Engineer: The target is a glyoxalase from Thiotrichales, possibly just one domain, and the binder is an antibody Fv.

Target sequence: MLETLKKPGRFCWNGLVTHDVDGAKQFYSELFGWQMEDTVCGEMSLTILSVDGDEIGDIMKMPEDVGETPSMWGGYVTVEDVDLSAARAVKMGGAICVPAQDIPDCGRFCVIKDPQGAMLSLFSHSK

Starting design: VH: QVQLVQSGAEVKKPGASVKVSCKASGYINHFQPIHWVRQAPGQRPEWMGWILPLDGRTKYSQKFQDRVNLTRDTSASTVFMELINLRFEDTAIYYCIRSTGDNPWGQGTLVTVSS VL: EIVLTQSPLSLPVTLGQPASISCRSSQDLRNSDGENILNWFQQRPGQSPRRLIYKGSNRVSGVPDRFSGSGSGTDFTLRISRVEAEDIGVYYCMQHIQVPLTFGQGTRLEIK

Folding the sequences together gives this model.
């Protein structure tokens, strides 16, 4: 990840969760020319998305047992401290959807909901 | 590694209710639901419903929909299963589970319904 | 609702001998990527179930290599190449391609 994307307040990653990974890969490869690299993390398959060698996000399959949940993109914003930012979001009228938790060897994240109901992921990079 | 840790065993009388907690620790995929199943003595596990950590949506088995309520407390990474109007037939071990992962089952909570 | 039918329901085995358990599904368990959305679980007496096999044939990390899964679509098999005393318990197949999650009847493995 580029050092400029680690700066607090910037979007640093974008995740797509979709019911049709191959269809999404075809659509975005044709539409934007994104490079796609399939990889596996444990039991989970991921497609890493990049532009000119810069990784920008991933595509992941929606779990079968969730049913007809719509496919969606989710953005990640870099913050210095996910726990402090999450607490401040709640004081400002937001809510916590997914409490702060560690991603091993990567950092820490949570998912918030703004007062208008929109979800956003917050991410702090490991030091 | 996700671990699912449940509250302790309960003894209840017919007509009462029980609320079982399930605390998740470690990394969780917020698009994966936490399911609840129960296992009566000598029986196969039976699905009761799920709750989605992302937004708290629920889905219930037709058999249990009038008596089960699933909730969450995001501040404690905890989900709850409440079963009301208990009957002798509700005596079982209740599990929270995820369908994938290294530790997909909680340790189980024995609920005994006796007069 | 997807019905899973296990065979046999009772399986007495001599220590060191192989064991084989069948699970048949009323519907194809393959997702759009061709993966089989079927788990095998072991439940030892007095314990919660332990996952042995995921996606029909993949052994969970830490599960002994004497356990293997095979099959696809509607027919699945769990094999134990050499049964050990610690393998006593009930074995379940489970599908999670859709809700309700459903389990086979269970196969009780016992040492004769």
């Amino acid at each position: 990840m580029l050092e400029t994307l680690k700066k607090p307040g910037r979007f640093c990653w974008n995740g797509l969760v979709t019911h049709d990974v191959d269809g999404a890969k075809q659509f975005y490869s044709e539409l934007f020319g994104w490079q796609m690299e399939d990889t596996v993390c444990g039991e989970m398959s991921l497609t890493i998305l990049s532009v000119d060698g810069d990784e920008i996000g991933d595509i992941m399959k929606m779990p079968e047992d969730v049913g007809e949940t719509p496919s969606m993109w989710g953005g990640y914003v870099t913050v210095e401290d996910v726990d402090l930012s999450a607490a401040r979001a709640v004081k400002m009228g937001g809510a916590i959807c997914v409490p702060a938790q560690d991603i091993p060897d990567c950092g820490r994240f949570c998912v918030i909901k703004d007062p208008q109901g929109a979800m956003l992921s917050l991410f702090s990079h490991s030091k | 590694q996700v671990q699912l840790v449940q509250s302790g065993a309960e003894v209840k009388k017919p007509g009462a209710s029980v609320k079982v907690s399930c605390k998740a620790s470690g990394y969780i995929n917020h698009f994966q639901p936490i399911h609840w199943v129960r296992q009566a003595p000598g029986q196969r596990p039976e699905w009761m419903g799920w709750i989605l950590p992302l937004d708290g949506r629920t889905k219930y088995s037709q058999k249990f929909q009038d008596r089960v309520n699933l909730t969450r407390d995001t501040s404690a990474s905890t989900v709850f299963m409440e079963l009301i109007n208990l009957r002798f037939e509700d005596t079982a071990i209740y599990y929270c589970i995820r369908s994938t992962g290294d530790n997909p089952w909680g340790q189980g909570t024995l609920v005994t319904v006796s007069s | 609702e997807i019905v899973l039918t296990q065979s046999p329901l009772s399986l007495p085995v001599t220590l060191g001998q192989p064991a084989s358990i069948s699970c048949r599904s009323s519907q194809d368990l393959r997702n759009s990527d061709g993966e089989n959305i079927l788990n095998w679980f072991q439940q030892r007496p007095g314990q919660s179930p332990r996952r042995l096999i995921y996606k029909g044939s993949n052994r969970v990390s830490g599960v002994p290599d004497r356990f293997s899964g095979s099959g696809s679509g509607t027919d699945f098999t769990l094999r134990i190449s050499r049964v050990e005393a610690e393998d006593i318990g009930v074995y379940y197949c489970m599908q999670h391609i859709q809700v309700p999650l459903t389990f086979g009847q269970g196969t009780r493995l016992e040492i004769k």

What is the site like?

Analyst: It combines hydrophobic strand residues, including target M60, V98, F109 and V111, with acidic E43 in a loop and E64 and D65 in a helix. All structures here are predicted, and every binding outcome is computed from them rather than measured. Numbering is sequential along each chain, and each round is compared with the reference, the best design so far.

Engineer: Would heavy-chain I28Y and P33H alter binding?

Analyst: Yes, predicted binding is far weaker. The backbone of heavy-chain I28 hydrogen-bonds to target Q101, and heavy-chain P33 rests against target D65 and V66. The variant cannot be placed reliably, so crowding by the larger rings is only a guess.

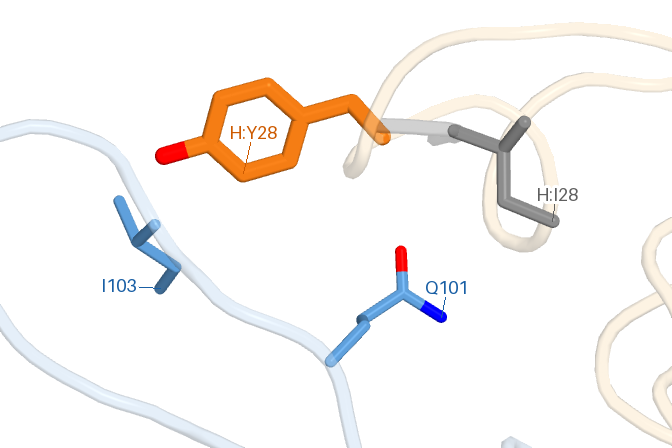
Heavy-chain I28Y near target Q101 and I103, with the old side chain gray, the new one orange and target residues blue. These views use one predicted model apiece and draw its polar contacts as dashes; the description keeps to bonds found in a majority of the models.

Engineer: Is the binder worse after heavy-chain R57K and light-chain N31D?

Analyst: Yes, it is predicted to bind much worse, with no dependable pose. Heavy-chain R57 hydrogen-bonds to target T69, and light-chain N31 to target E64. Lysine is shorter, and aspartate may repel the glutamate.

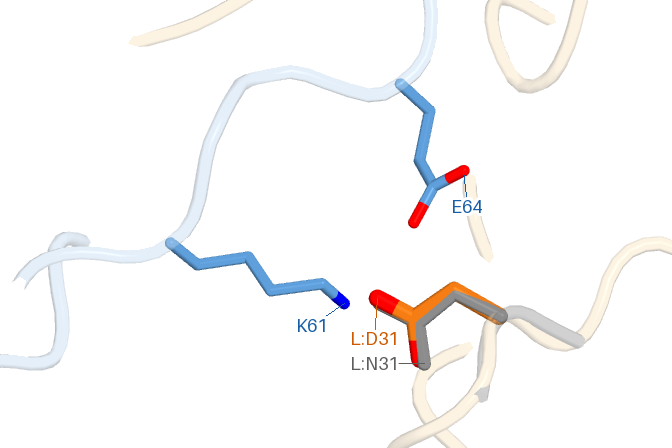
Light-chain N31D near target K61 and E64.

Engineer: Imagine heavy-chain D55N with light-chain Y54E. How would affinity compare?

Analyst: Far lower, in the prediction, and the pose is uncertain. Heavy-chain D55 only grazes target M119, but light-chain Y54 lies against target E43, where another acid is plausibly unwelcome.

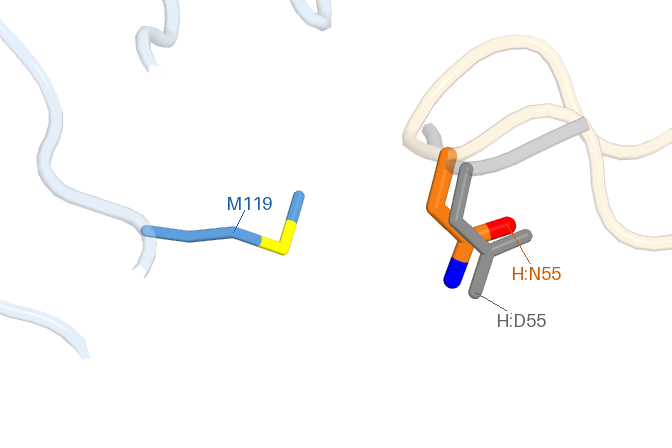
Heavy-chain D55N near target M119.

Engineer: Would heavy-chain F31V and G101N be predicted to give weaker binding?

Analyst: Yes, much weaker binding is predicted. Heavy-chain F31 contacts target V17, P63 and M72, which valine may not reach, while heavy-chain G101 skims target E43. Without a trustworthy pose, the cause stays open.

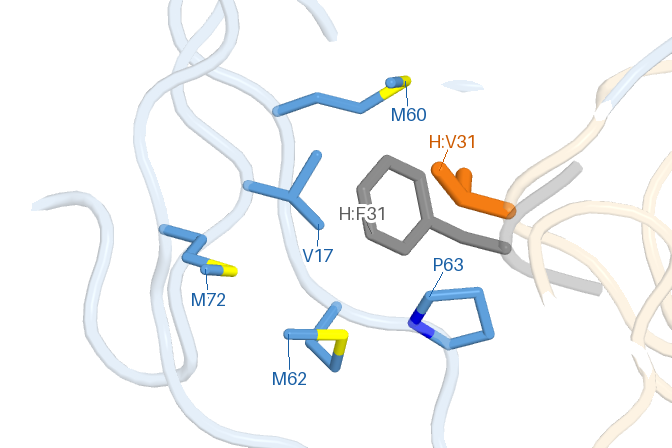
Heavy-chain F31V near target V17, M60, P63 and M72.

Engineer: What do light-chain I37E and I97L do to affinity?

Analyst: They sharply reduce predicted affinity, leaving no settled pose. Both isoleucines sit against target E64. Glutamate would bring like charges together, though leucine's different branching could also matter.

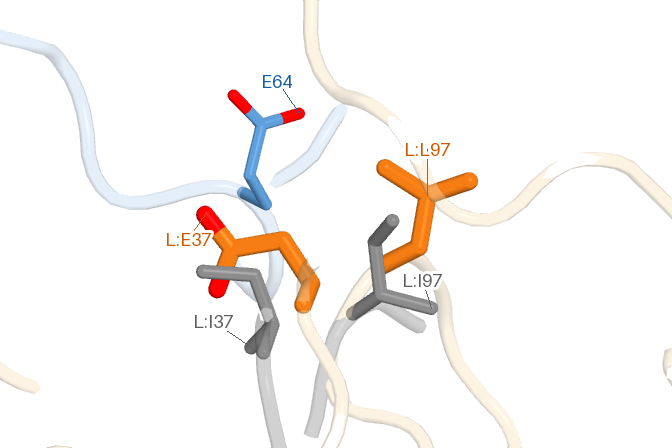
Light-chain I37E and I97L near target E64.

Engineer: True or false: heavy-chain N29L and F31H would boost affinity.

Analyst: False; predicted affinity falls steeply. Heavy-chain N29 brushes target M44 and M60, and histidine puts a more polar ring in heavy-chain F31's hydrophobic surroundings. No reliable pose emerges to show which change matters.

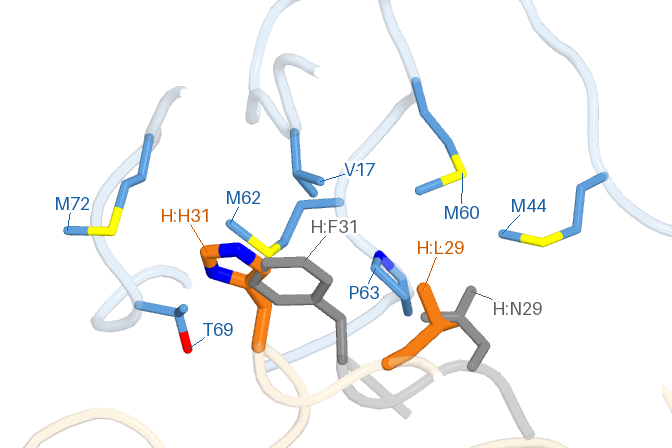
Heavy-chain F31H and N29L near target V17, M44, M60 and M72.

Engineer: Would heavy-chain Q32Y and T100Q make any difference?

Analyst: Yes, modelled binding is stronger, and both carry forward. Heavy-chain Y32 keeps glutamine's contact with target P63 and adds M60, while heavy-chain position 100 still only grazes target E43. Heavy-chain H30 also gains target F109, and heavy-chain F31 gains target M60. Fuller hydrophobic coverage may explain it, though neither change is isolated.

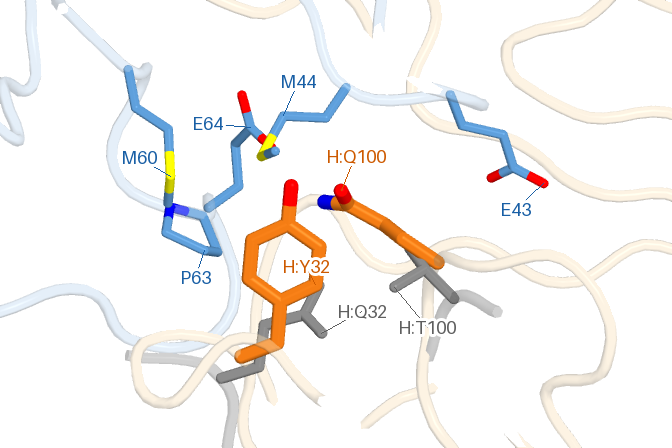
Heavy-chain Q32Y and T100Q near target E43, M60 and P63.

Engineer: Is it a worse binder after light-chain N31S and V60I?

Analyst: No, it is predicted to bind better, and becomes the reference. Light-chain S31 stays against target E64 without asparagine's hydrogen bond, and light-chain position 60 has no lasting contact either way. Heavy-chain Q100 now meets target E43, and heavy-chain D102 no longer crowds that acid. However, light-chain S32 loses its bond to target K61, and light-chain D33 trades proximity to target D22 for E64. These mixed shifts give no clear explanation.

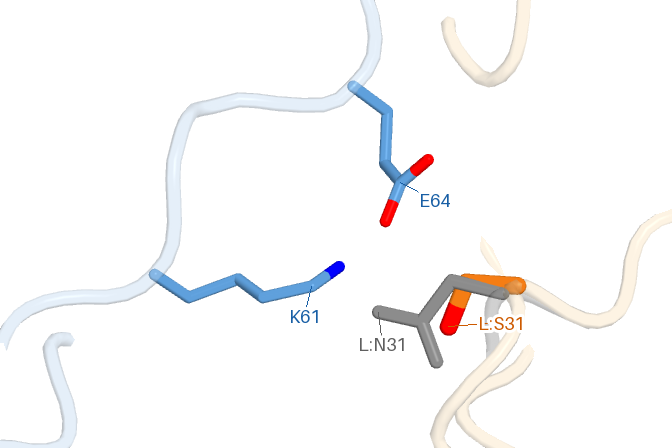
Light-chain N31S near target K61 and E64.

Engineer: Picture heavy-chain Y27R with light-chain V99N. How does affinity compare?

Analyst: Computed affinity is far lower, with no credible pose. Heavy-chain Y27 lies against target Q101 and F109, and arginine may replace that aromatic packing poorly. Light-chain V99 has only marginal contact with target D65.

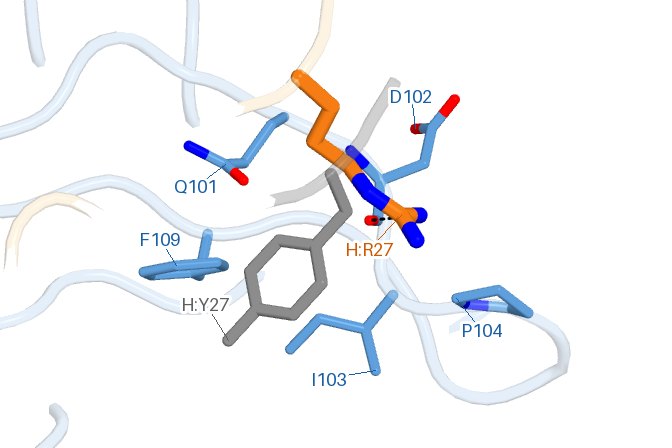
Heavy-chain Y27R near target Q101, I103 and F109.

Engineer: Should we expect heavy-chain H30Y, F31H and S99T to weaken binding?

Analyst: No, better binding is expected, and all three join the reference. Heavy-chain Y30 keeps histidine's packing on target V98, F109 and V111, and adds a hydrogen bond to Y76, plausibly through its hydroxyl. Heavy-chain H31 retains target V17 and M60 but loses M72. Heavy-chain T99 preserves the bond to target D65, and heavy-chain L54 gains target V111. Credit cannot be divided, but F31H is evidently acceptable in this setting, despite the earlier pairing with N29L.

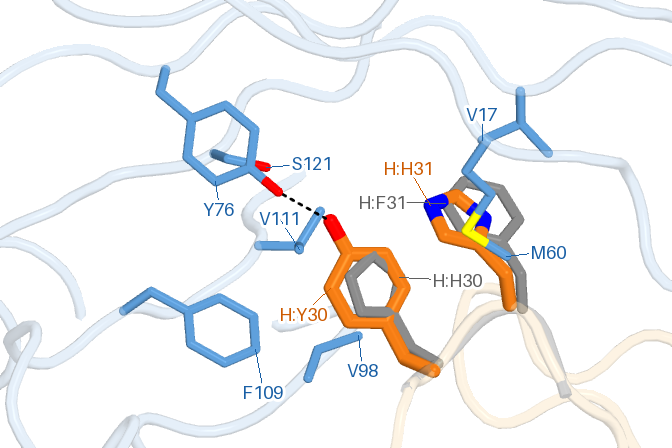
Heavy-chain H30Y and F31H near target V17, M60, Y76, V98, F109 and V111.

Engineer: What do heavy-chain L54F and R57Y do to affinity?

Analyst: They greatly reduce it in the prediction. Heavy-chain F54 touches target V111 and M119 just as leucine does, but heavy-chain Y57 loses arginine's hydrogen bond and packing with target T69, the likelier cause.

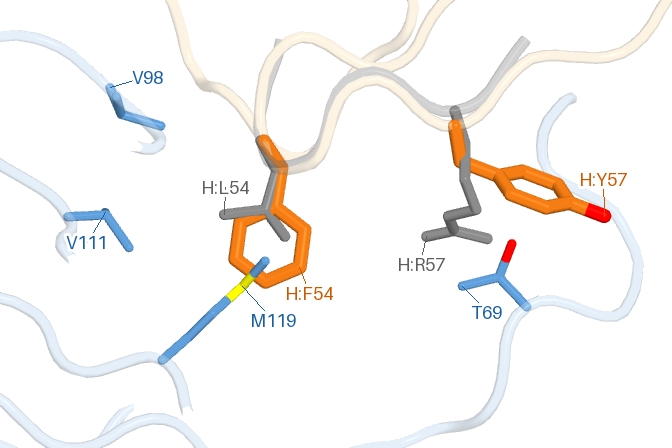
Heavy-chain L54F and R57Y near target T69, V111 and M119.

Engineer: True or false: heavy-chain G26D and light-chain E35D would raise affinity.

Analyst: False; modelled affinity drops a long way. Neither original residue holds a steady contact, and of the replacements only heavy-chain D26 brushes the target, at Q101. Heavy-chain N29 loses target M60. The loop may need glycine's flexibility, but the contacts explain little.

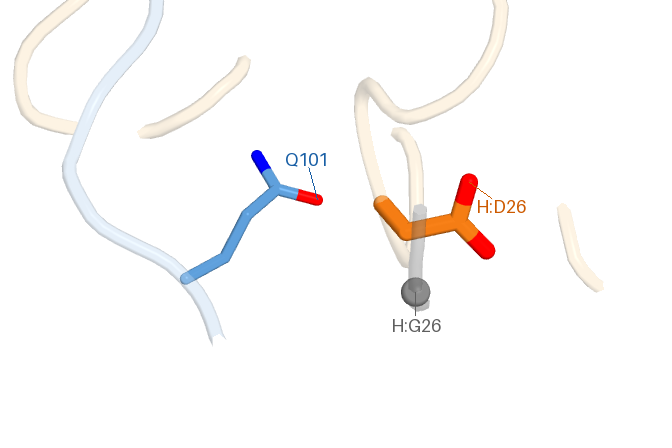
Heavy-chain G26D near target Q101, with the old binder laid onto the new pose.

Engineer: Would heavy-chain Y27L and L52I bind any differently?

Analyst: Yes, the variant is predicted to bind far more weakly. Heavy-chain L27 meets target Q101 in place of tyrosine's I103 and F109. Heavy-chain Y30 switches its hydrogen bond from target Y76 to Q101 and loses V111, while heavy-chain H31 loses target M60. Heavy-chain I52 sits more firmly on target V66, and heavy-chain N29 gains target M44, apparently too little to offset the disturbance.

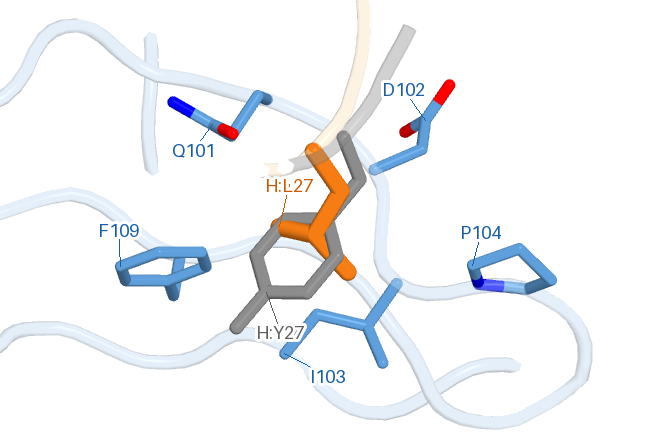
Heavy-chain Y27L near target Q101, I103 and F109.

Engineer: Is binding worse after heavy-chain N29I and P33F?

Analyst: Yes, the prediction is much worse, and the pose unresolved. Heavy-chain N29 contacts target M60, and heavy-chain P33 fits against target D65 and V66. Both rings tried in place of this proline may be too bulky, though each comes with another change.

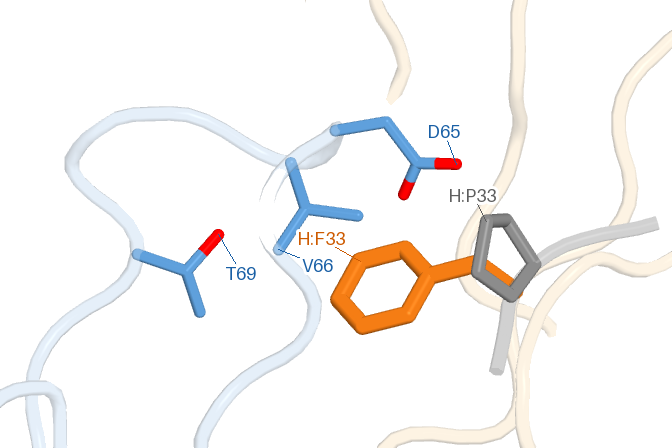
Heavy-chain P33F near target D65, V66 and T69.

Engineer: Imagine heavy-chain Y27L and P53F with light-chain E35D. Where does affinity land?

Analyst: Below the reference, in the prediction. Heavy-chain L27 again trades target I103 and F109 for Q101, and light-chain D35 stays out of steady contact. Heavy-chain N29 loses target M60, and heavy-chain R72 its bond to target C97's backbone. Heavy-chain F53 packs against target V98 and P99, where proline only skims C97 and V98, and heavy-chain I28 gains a backbone bond to target Q101. Those gains might explain a milder decline than in the previous Y27L round.

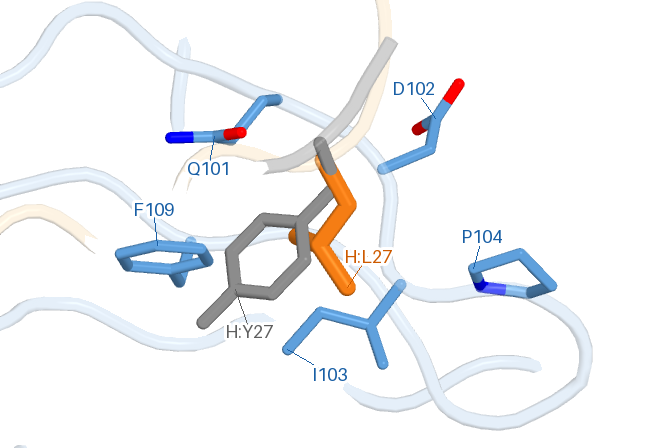
Heavy-chain Y27L beside target Q101, I103 and F109.

Engineer: Would poorer binding be expected with heavy-chain R57N and light-chain Y54I?

Analyst: Yes, far poorer binding is predicted. The shorter replacements let go of target T69 and E43, respectively. Target E43 also loses its salt bridge with light-chain R51 and its hydrogen bond to heavy-chain G101's backbone, suggesting the tyrosine helps organize that cluster.

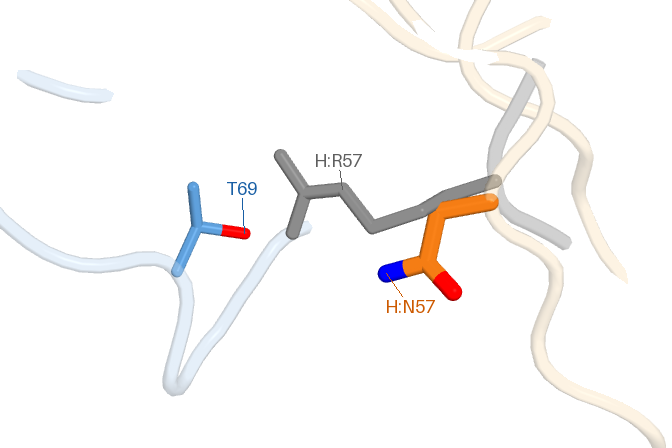
Heavy-chain R57N near target T69.

Engineer: What about affinity with heavy-chain G101Y and light-chain K55E?

Analyst: Predicted affinity falls heavily. Heavy-chain Y101 swaps glycine's backbone bond to target E43 for packing on E43 and M44. Light-chain E55 loses lysine's bond to target E43's backbone. Light-chain R51 and heavy-chain Q100 also release that acid, while heavy-chain D102 approaches it. Charge reversal and crowding could both contribute, apparently outweighing a new bond from light-chain S32 to target H19's backbone.

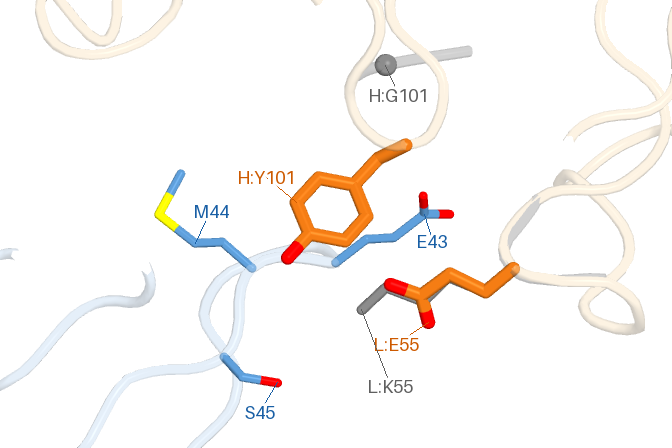
Heavy-chain G101Y and light-chain K55E near target E43, M44 and S45, with the old binder laid onto the new pose.

Engineer: Which design is best overall?

Analyst: The one carrying heavy-chain H30Y, F31H, Q32Y, S99T and T100Q with light-chain N31S and V60I. It is predicted to bind far better than the start, with a confidently modelled interface.

Final design: VH: QVQLVQSGAEVKKPGASVKVSCKASGYINYHYPIHWVRQAPGQRPEWMGWILPLDGRTKYSQKFQDRVNLTRDTSASTVFMELINLRFEDTAIYYCIRTQGDNPWGQGTLVTVSS VL: EIVLTQSPLSLPVTLGQPASISCRSSQDLRSSDGENILNWFQQRPGQSPRRLIYKGSNRISGVPDRFSGSGSGTDFTLRISRVEAEDIGVYYCMQHIQVPLTFGQGTRLEIK

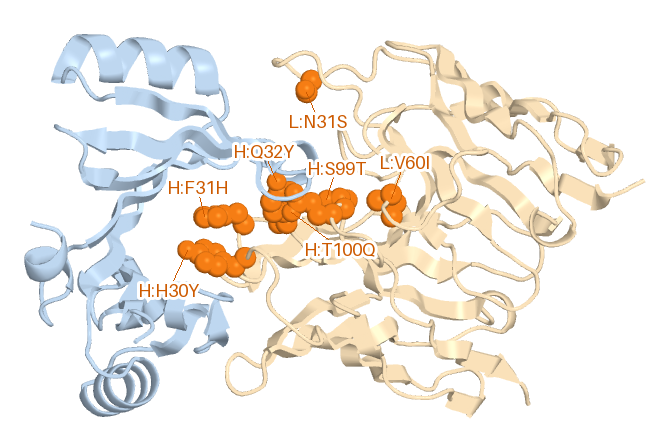
The final complex, target pale blue and binder pale orange, with side chains that differ from the start as orange spheres.

Engineer: So what does this target want from a binder?

Analyst: The predictions favor aromatic rings over its hydrophobic face: heavy-chain Y27 on target I103 and F109, heavy-chain Y30 on target V98, F109 and V111 with a bond to Y76, and heavy-chain H31 and Y32 around target M60. They favor compact heavy-chain P33 and hydrogen-bonding H35 and T99 at target D65, and the long heavy-chain R57 at target T69. Target E43 suits basic light-chain R51 and K55, aromatic light-chain Y54 and tiny heavy-chain G101. Target E64 suits uncharged packing from light-chain S31, I37 and I97.

Because changes come in groups, individual preferences remain inferences. Still, the predictions argue against new acids beside target E43 or E64, added bulk at heavy-chain P33 or G101, and giving up heavy-chain Y27 or R57.